A binder for this site on a DUF4440 domain-containing protein from Bacteroidota faced a problem of mixed chemistry. Aromatic and aliphatic side chains lay among hydroxyls, amides and charges. Covering nonpolar surface is generally favorable, but a polar group that loses its water needs a new partner.

Target sequence: MIIVSLPLFFVAPAFAQGDDSDVIKQMNTQWLQSYPKRDTTALSRILAPDFVMISPTGKKLSKGDILQNVLTPDQQIINVTIDSTDLQIVNNVGLLTAYTSFVLKDKEKILKGKNCYSDVYIKRKGTWVAINAHVTLLELK

Starting minibinder, 84 residues: SDDLDPNDPDDRKILDEFKEIVKNIDEIGDLALGIMQLFAKYAGVPIKKFRQILEYIAENEDEETSKKARDAADLVFFLFYLKV

Predicted starting complex, target first:
């Protein structure tokens, strides 16, 4: 009888992060789906009061700036697909990066784009909220 | 200054760069990307002034160029506030 003893690998420091990981990934999905759904209420619940976004042009935008401007009469996000995602949780901070593909309608024209972004989430009083995002527009055709 | 002055040499240089892209790029997606690259090149210029630059082009060029400037500005500022 041969007994093979495998070393017990130490459970990763993020063991308690399983539920937190699912929450943050769900928040990322809800954020992306807020645009085709035109659901600024869902978006507003995700964004912290002190949220800051760095736009694809390098400008700082507040939560108010975003909520006042994400809906326009002539443009609509039709759908968004997550091509890849990476999430790292350190204590009460979540660092999410993603590459996405999106389709938008600009008046009568259909355009296809690609983004990448970095989001920072923080857990405040038991609740995850987004405090920072940085977006790069990779392609629009 | 936070407002466009078409007679200021630095503002005129920026205005002329935007105008050149608007005139020479026909595909709206490529034009929007080109405009966003110029926004990034001139990162010190406030958002209000970039709006004024595109509005100036839309008000002071031929019909085709003016339409392209309006259409591109609308698309750029729509995407500007999104994280998709």
């Amino acid at each position: 009888m041969i007994i093979v003893s495998l070393p017990l690998f130490f459970v990763a420091p993020a063991f308690a992060q399983g539920d937190d990981s699912d929450v943050i990934k769900q928040m990322n999905t809800q954020w992306l789906q807020s645009y085709p759904k035109r659901d600024t209420t869902a978006l507003s619940r995700i964004l912290a009061p002190d949220f800051v976004m760095i736009s694809p042009t390098g400008k700082k935008l507040s939560k108010g700036d975003i909520l006042q401007n994400v809906l326009t009469p002539d443009q609509q996000i039709i759908n968004v697909t997550i091509d890849s995602t990476d999430l790292q949780i350190v204590n009460n901070v979540g660092l999410l990066t993603a590459y996405t593909s999106f389709v938008l309608k600009d008046k009568e024209k259909i355009l296809k784009g690609k983004n990448c972004y970095s989001d920072v989430y923080i857990k405040r009083k038991g609740t995850w909220v987004a405090i920072n995002a940085h977006v790069t527009l990779l392609e629009l055709k | 200054s936070d407002d466009l002055d078409p007679n200021d040499p630095d503002d005129r240089k920026i205005l002329d760069e935007f105008k050149e892209i608007v005139k020479n790029i026909d595909e709206i997606g490529d034009l929007a990307l080109g405009i966003m690259q110029l926004f990034a090149k001139y990162a010190g210029v406030p958002i209000k002034k970039f709006r004024q630059i595109l509005e100036y082009i839309a008000e002071n060029e031929d019909e085709e160029t003016s339409k392209k400037a309006r259409d591109a500005a609308d698309l750029v500022f729509f995407l500007f506030y999104l994280k998709v």

The starting binder met the target through helix 4 and the tail after it, and through the stretch from helix 2 to helix 3. Each variant carried mutations in the incumbent, the best binder so far, and was compared with it. All structures and binding outcomes here were predicted by computer, not measured.

## Variant 1: positions 40 and 42

Changing A to L at position 40 and Y to E at position 42 left the prediction about level, and the starting design stayed. In helix 2, L40 rested against target T57, which alanine had only grazed. Loop residue 42 remained at the fringe of target K59, and its new charge formed no salt bridge.

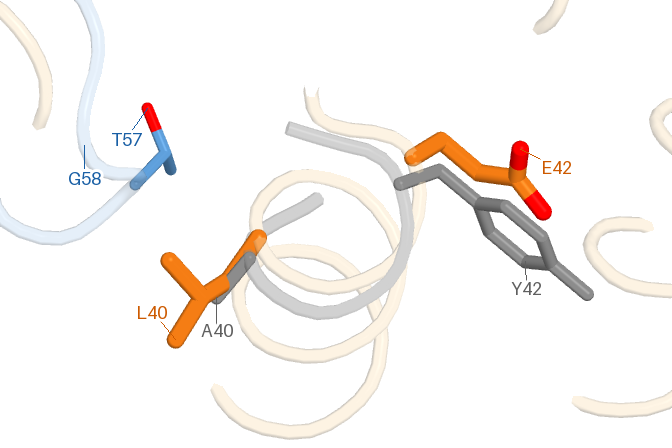
A to L at position 40 and Y to E at position 42, with old side chains gray, new ones orange, and target T57 and G58 blue. Throughout, dashed lines are the polar contacts of just the one model drawn; the discussion ignores those that don't recur across predictions.

## Variant 2: positions 75 and 83

The pairing of L to Y at position 75 with K to M at position 83 was strongly disfavored by the calculation. In helix 4, L75 had lain against target L104, D106, L111 and L140, while K83 in the tail had hydrogen-bonded to target N28 and paired with D119. The variant could not be placed reliably on the target. Crowding by tyrosine or methionine's lack of a polar tip could have been responsible.

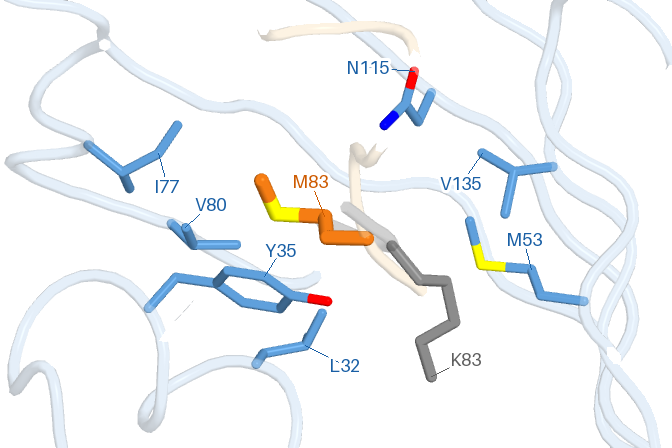
K to M at position 83, with target residues including Y35, M53 and V135.

## Variant 3: position 84

With V to W at position 84, the binder came out far behind in the prediction. Its terminal valine had nestled among target Y35, I77, V80 and F102, with a backbone hydrogen bond to T100. Tryptophan touched only target Y35 and N115, and binder L75 and F78 also lost contacts, suggesting that the large ring displaced helix 4.

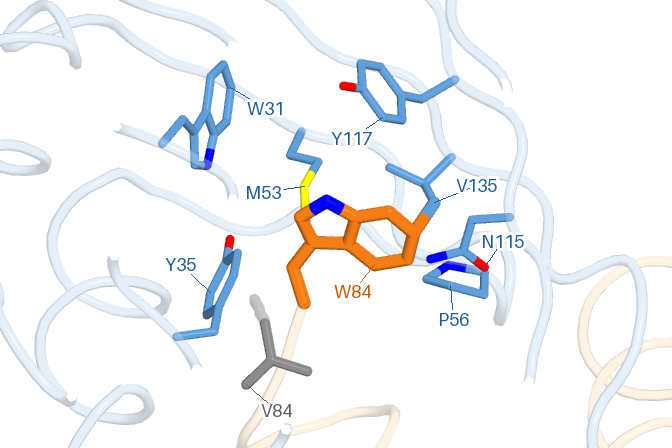
V to W at position 84, with the old binder laid onto the new pose and target residues including W31, Y35 and N115.

## Variant 4: position 84

The calculation heavily disfavored V to K at position 84. Lysine kept the backbone bond to target T100 and touched I77, F102 and N115, but lost Y35 and V80. Together with the tryptophan result, this suggested a pocket suited to a compact, uncharged side chain.

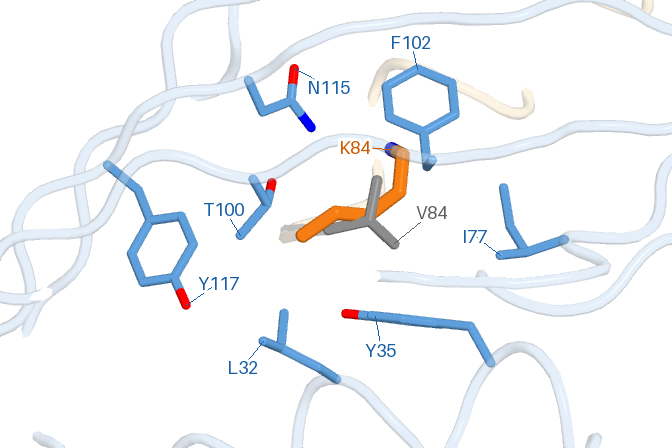
V to K at position 84, with target residues including I77, T100 and F102.

## Variant 5: positions 74 and 78

Combining D to E at position 74 with F to D at position 78 put the variant behind in the prediction. In helix 4, E74 gained a salt bridge to target K107. However, F78 had covered target T72, Q75, Q76 and I77, whereas aspartate kept only Q75 of these and approached the target's own D74. Lost packing and charge repulsion probably outweighed the new pair.

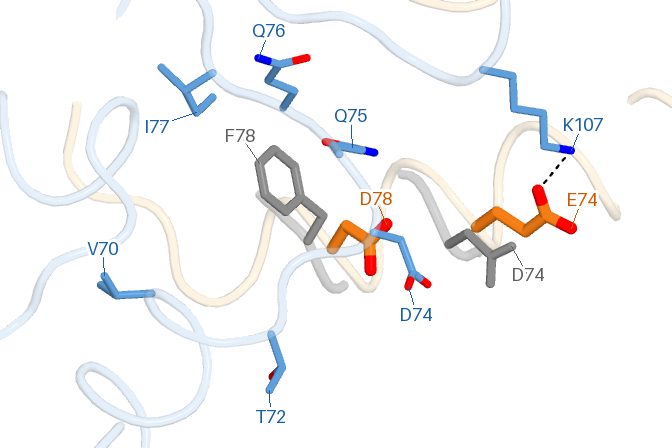
F to D at position 78 and D to E at position 74, with target residues including D74, Q75 and K107.

## Variant 6: position 81

Mutating Y to E at position 81 left the design far behind in the prediction. At the end of helix 4, tyrosine had spanned target L61, D65 and N69; glutamate reached only L61. Binder F50, F78 and L82 also lost contacts. The broad ring probably helped seat the helix, and an acid may have been unwelcome near target D65.

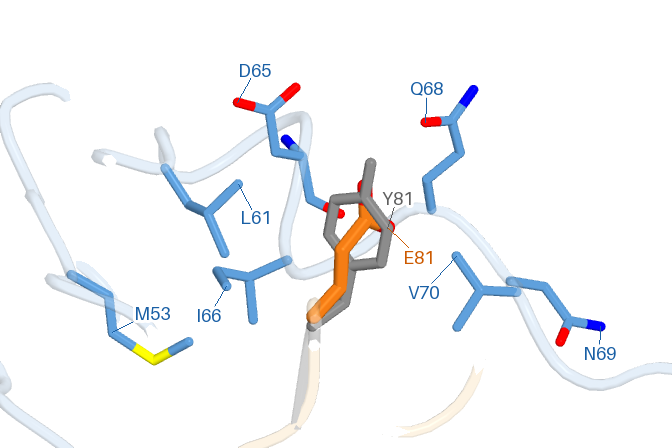
Y to E at position 81, with target residues including L61, D65 and N69.

## Variant 7: position 78

The mutation F to L at position 78 was disfavored by the calculation. Leucine retained target Q75 and reached L104, but gave up T72, Q76 and I77. Hydrophobic character alone therefore seemed insufficient here, since neither replacement had reproduced the coverage of the flat ring.

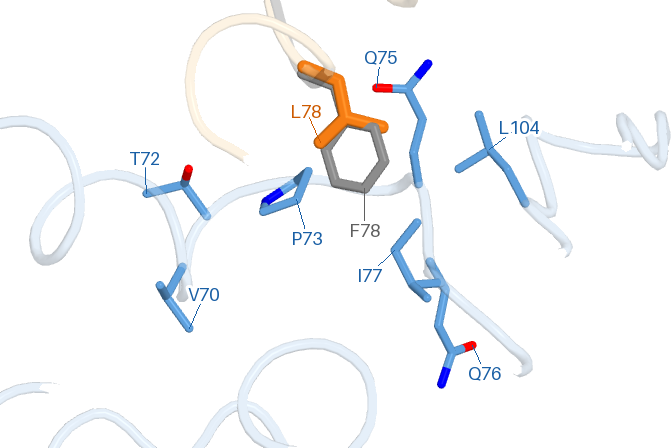
F to L at position 78, with target residues including Q75, I77 and L104.

## Variant 8: positions 27 and 36

Together, E to R at position 27 and M to R at position 36 made little difference to the prediction, leaving the starting design as incumbent. Loop residue 27 lost its marginal contact with target K109. In helix 2, R36 still lay against target P56 and T57, but traded methionine's packing on L137 for a hydrogen bond to that residue's backbone.

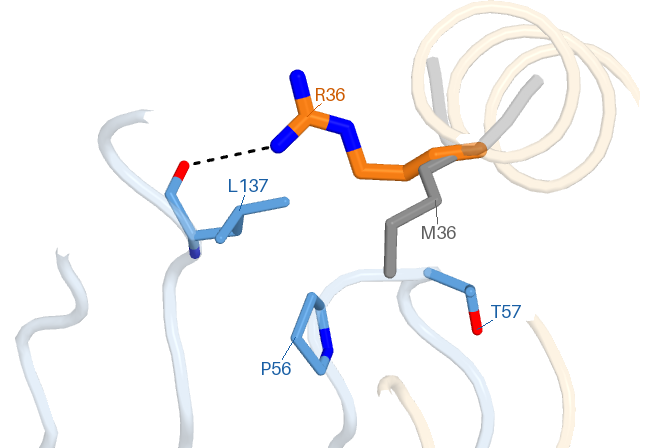
M to R at position 36, with target P56, T57 and L137.

## Variant 9: positions 28 and 36

The variant with I to L at position 28 and M to T at position 36 came out far ahead in the prediction and became the incumbent. Both residues lay in helix 2. L28 kept target K109 but lost L111, and T36 kept target P56 and T57 but lost L137. Elsewhere, binder D74 gained a backbone hydrogen bond to target Q75. These contacts did not readily explain so large a gain, and neither mutation could be credited alone.

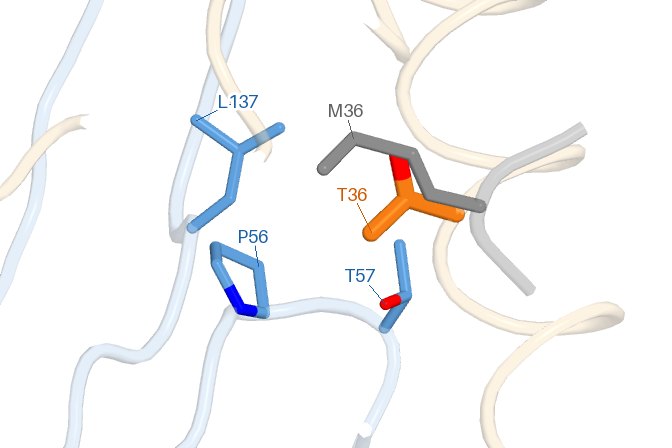
M to T at position 36, with target P56, T57 and L137.

## Variant 10: position 46

The calculation was essentially indifferent to P to D at position 46, which was not retained. Both proline and aspartate in this loop merely brushed target K59. An acid in the neighborhood of a lysine did not automatically pair with it.

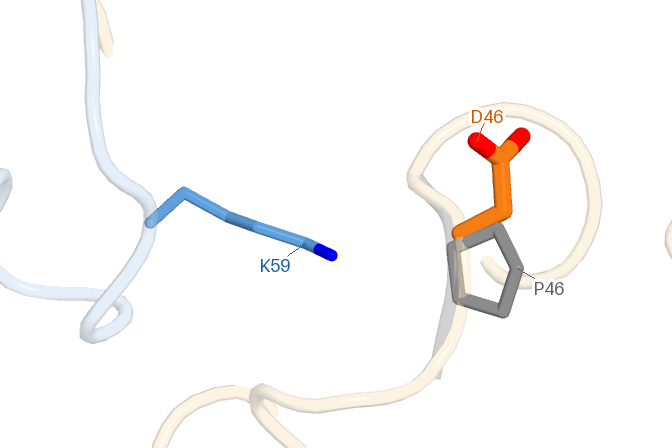
P to D at position 46, with target K59.

## Variant 11: position 50

Changing F to D at position 50 was favored by the calculation and carried forward. In the incumbent, this helix 3 phenylalanine no longer had a persistent target contact, whereas aspartate formed a salt bridge with target K59. Acids at binder positions 42 and 46 had made no such bridge, so the benefit probably depended on where the charge was placed.

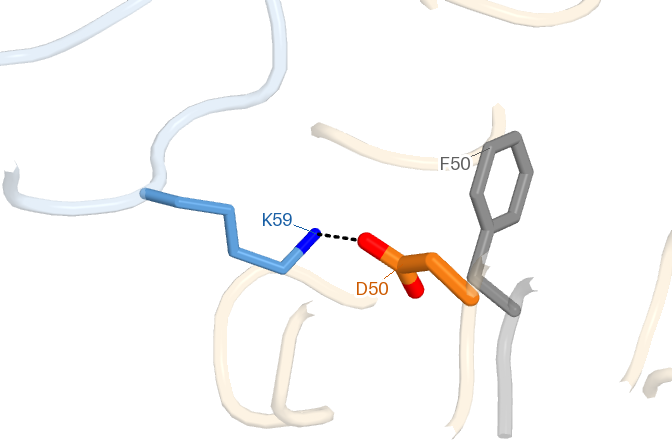
F to D at position 50, with target K59.

## Variant 12: position 79

With L to F at position 79, the variant fell behind the incumbent in the prediction. This helix 4 leucine had fitted among target F102, L104, L137 and L140. Phenylalanine lost target L137, as did binder T36. Despite contacts gained elsewhere, the rigid ring seemed a poorer match for this hydrophobic patch than the branched chain.

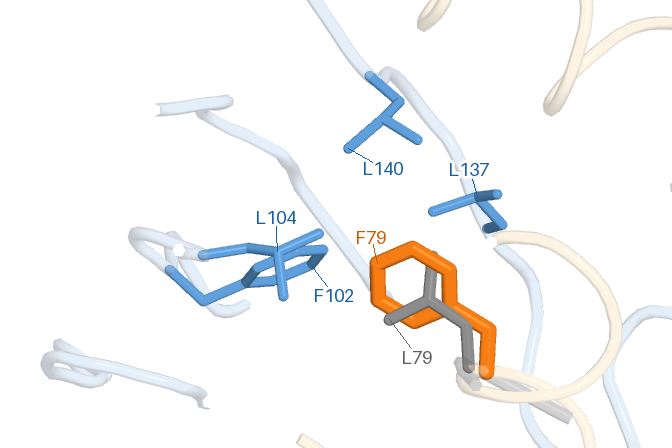
L to F at position 79, with target F102, L104, L137 and L140.

## Variant 13: positions 36 and 80

Introducing T to I at position 36 and F to V at position 80 produced a near tie in the prediction, and neither was kept. I36 touched target P56 and T57 but not L137, which threonine had reached in the incumbent. In helix 4, F80 had covered target S55, T57, K59 and L61, while valine met only T57. The ring may thus have contributed little, although new contacts elsewhere could have masked its loss.

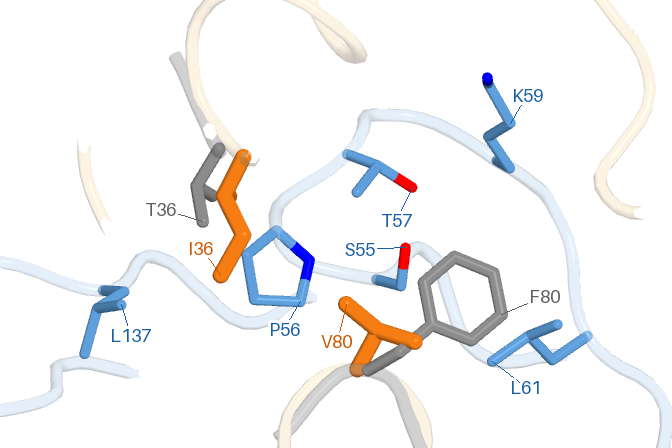
F to V at position 80 and T to I at position 36, with target residues including S55, P56 and T57.

## Variant 14: positions 18 and 80

The calculation favored F to A at position 18 combined with F to E at position 80, and both passed into the incumbent. Residue 18, in helix 1, had no lasting target contact in either form. E80 hydrogen-bonded to target S55 and T57 and to the backbone of T57, where phenylalanine had offered only packing. A carboxylate suits such hydroxyl and amide donors, making this a plausible source of the gain, though the mutations were not tested separately.

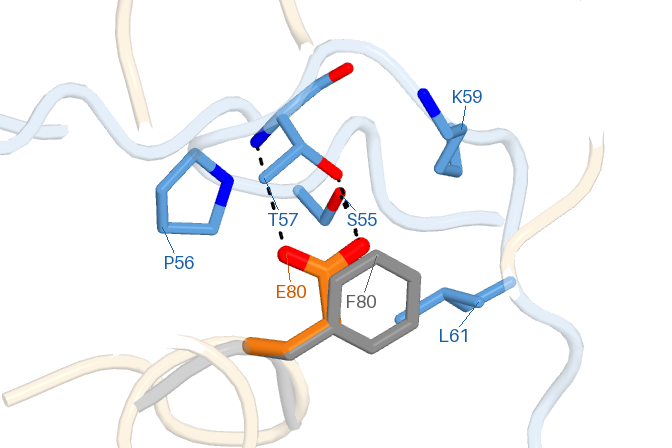
F to E at position 80, with target residues including S55, T57 and K59.

## Variant 15: position 83

After K to N at position 83, the prediction was about unchanged and the incumbent stood. Asparagine preserved the packing against target W31, Y117 and V135 and the backbone bond to Y35. It lost the bond to target N28 and replaced the salt bridge to D119 with a hydrogen bond. A positive charge appeared dispensable when a polar partner remained.

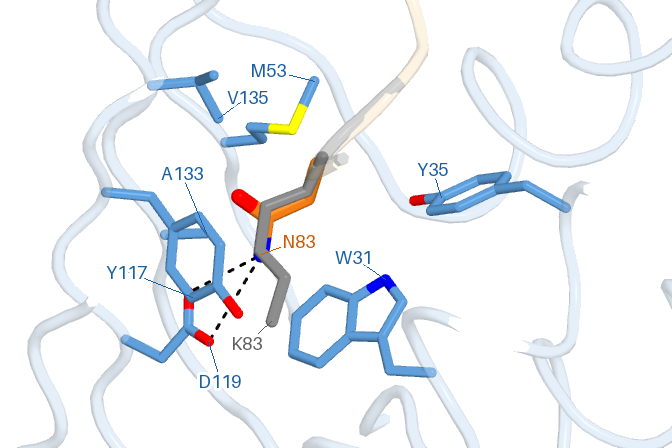
K to N at position 83, with target residues including W31, Y117 and D119.

## Variant 16: positions 33 and 83

A variant carrying L to H at position 33 and K to R at position 83 ran roughly even in the prediction and was set aside. In helix 2, H33 kept leucine's contacts with target L137 and L138 and added a hydrogen bond to the L137 backbone. R83 preserved the salt bridge to target D119 and added bonds to Y117 and the N28 backbone. The extra bonds may only have repaid the cost of removing water from these polar groups.

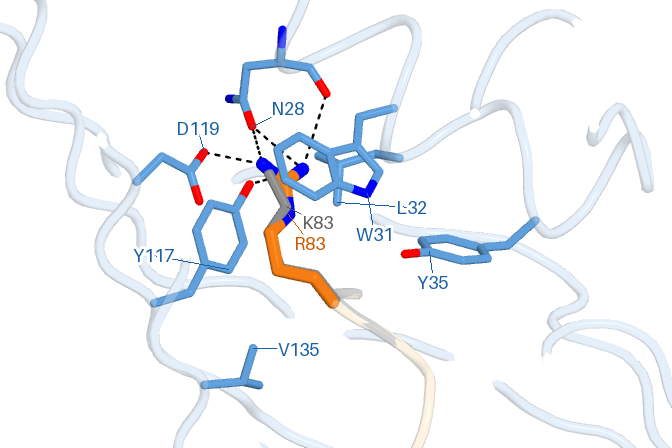
K to R at position 83, with target residues including N28, Y117 and D119.

## Variant 17: positions 29 and 43

The mutations G to I at position 29 and A to E at position 43 were, as a pair, sharply disfavored by the calculation. In helix 2, I29 pressed against target L111, L140 and K141, which glycine had scarcely reached, and the backbone hydrogen bond between binder D30 and target L140 disappeared. Loop residue 43 lost its contact with target G58. Isoleucine may have wedged the backbones apart, but glutamate could also have contributed.

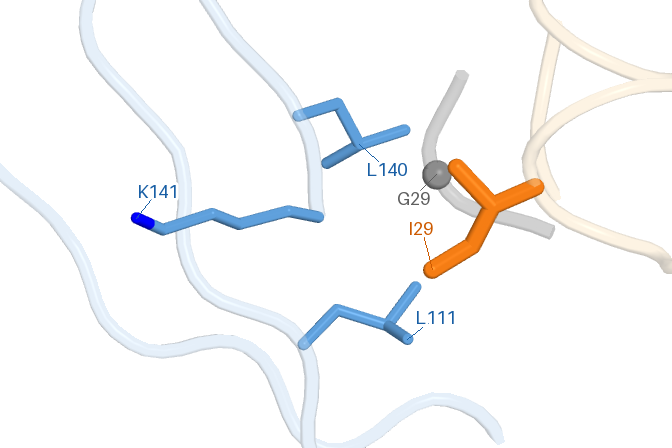
G to I at position 29, with target L111, L140 and K141.

## Variant 18: positions 43 and 82

Changing A to S at position 43 and L to I at position 82 scarcely moved the prediction, so the incumbent remained. Serine, like alanine, sat against target G58. In the tail, I82 held target Y35 and I77 but lost V70. These conservative exchanges apparently preserved enough of the fit.

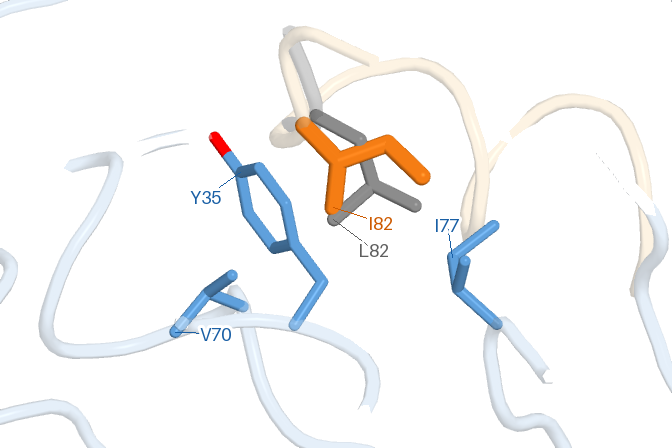
L to I at position 82, with target Y35, V70 and I77.

## The resulting design

The best design overall was variant 14, which came out far ahead of the start in the prediction. It carried L28 and T36 from variant 9, D50 from variant 11, and its own A18 and E80.

Final sequence: SDDLDPNDPDDRKILDEAKEIVKNIDELGDLALGITQLFAKYAGVPIKKDRQILEYIAENEDEETSKKARDAADLVFFLEYLKV

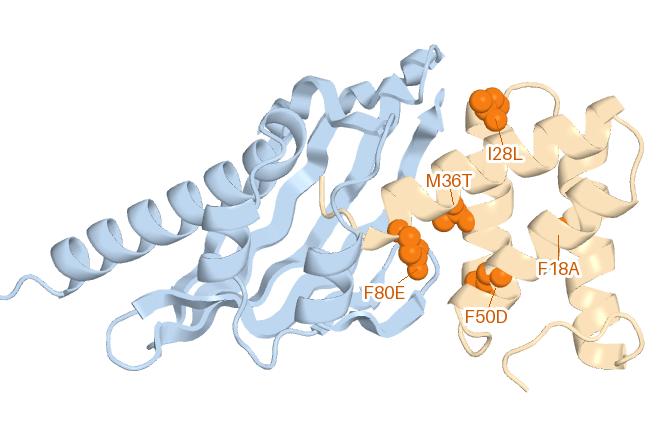
The final complex, with the target pale blue, the binder pale orange, and side chains that differ from the start as orange spheres.

The predictions favored an interface carried by the binder's helix 4 and tail, with closely fitted nonpolar side chains. These were aromatic rings at positions 78 and 81, leucine at 79, a branched aliphatic residue at 82 and a compact valine at 84. Binder L75 belonged to the same surface, although it was never varied alone.

Where the target was polar, the calculation favored well-placed partners: an acid at binder position 50 for target K59 and, alongside A18, glutamate at 80 for target S55 and T57. Binder position 83 accepted lysine, asparagine or arginine, each able to engage target D119. In helix 2, L28 and T36 were favored as a pair.

The changes to avoid in the binder, by these predictions, were bulk or positive charge at 84, loss of the rings at 78 and 81, and phenylalanine at 79. Also disfavored were tyrosine at 75 combined with methionine at 83, and isoleucine at 29 combined with glutamate at 43, where small residues probably let the two chains approach closely.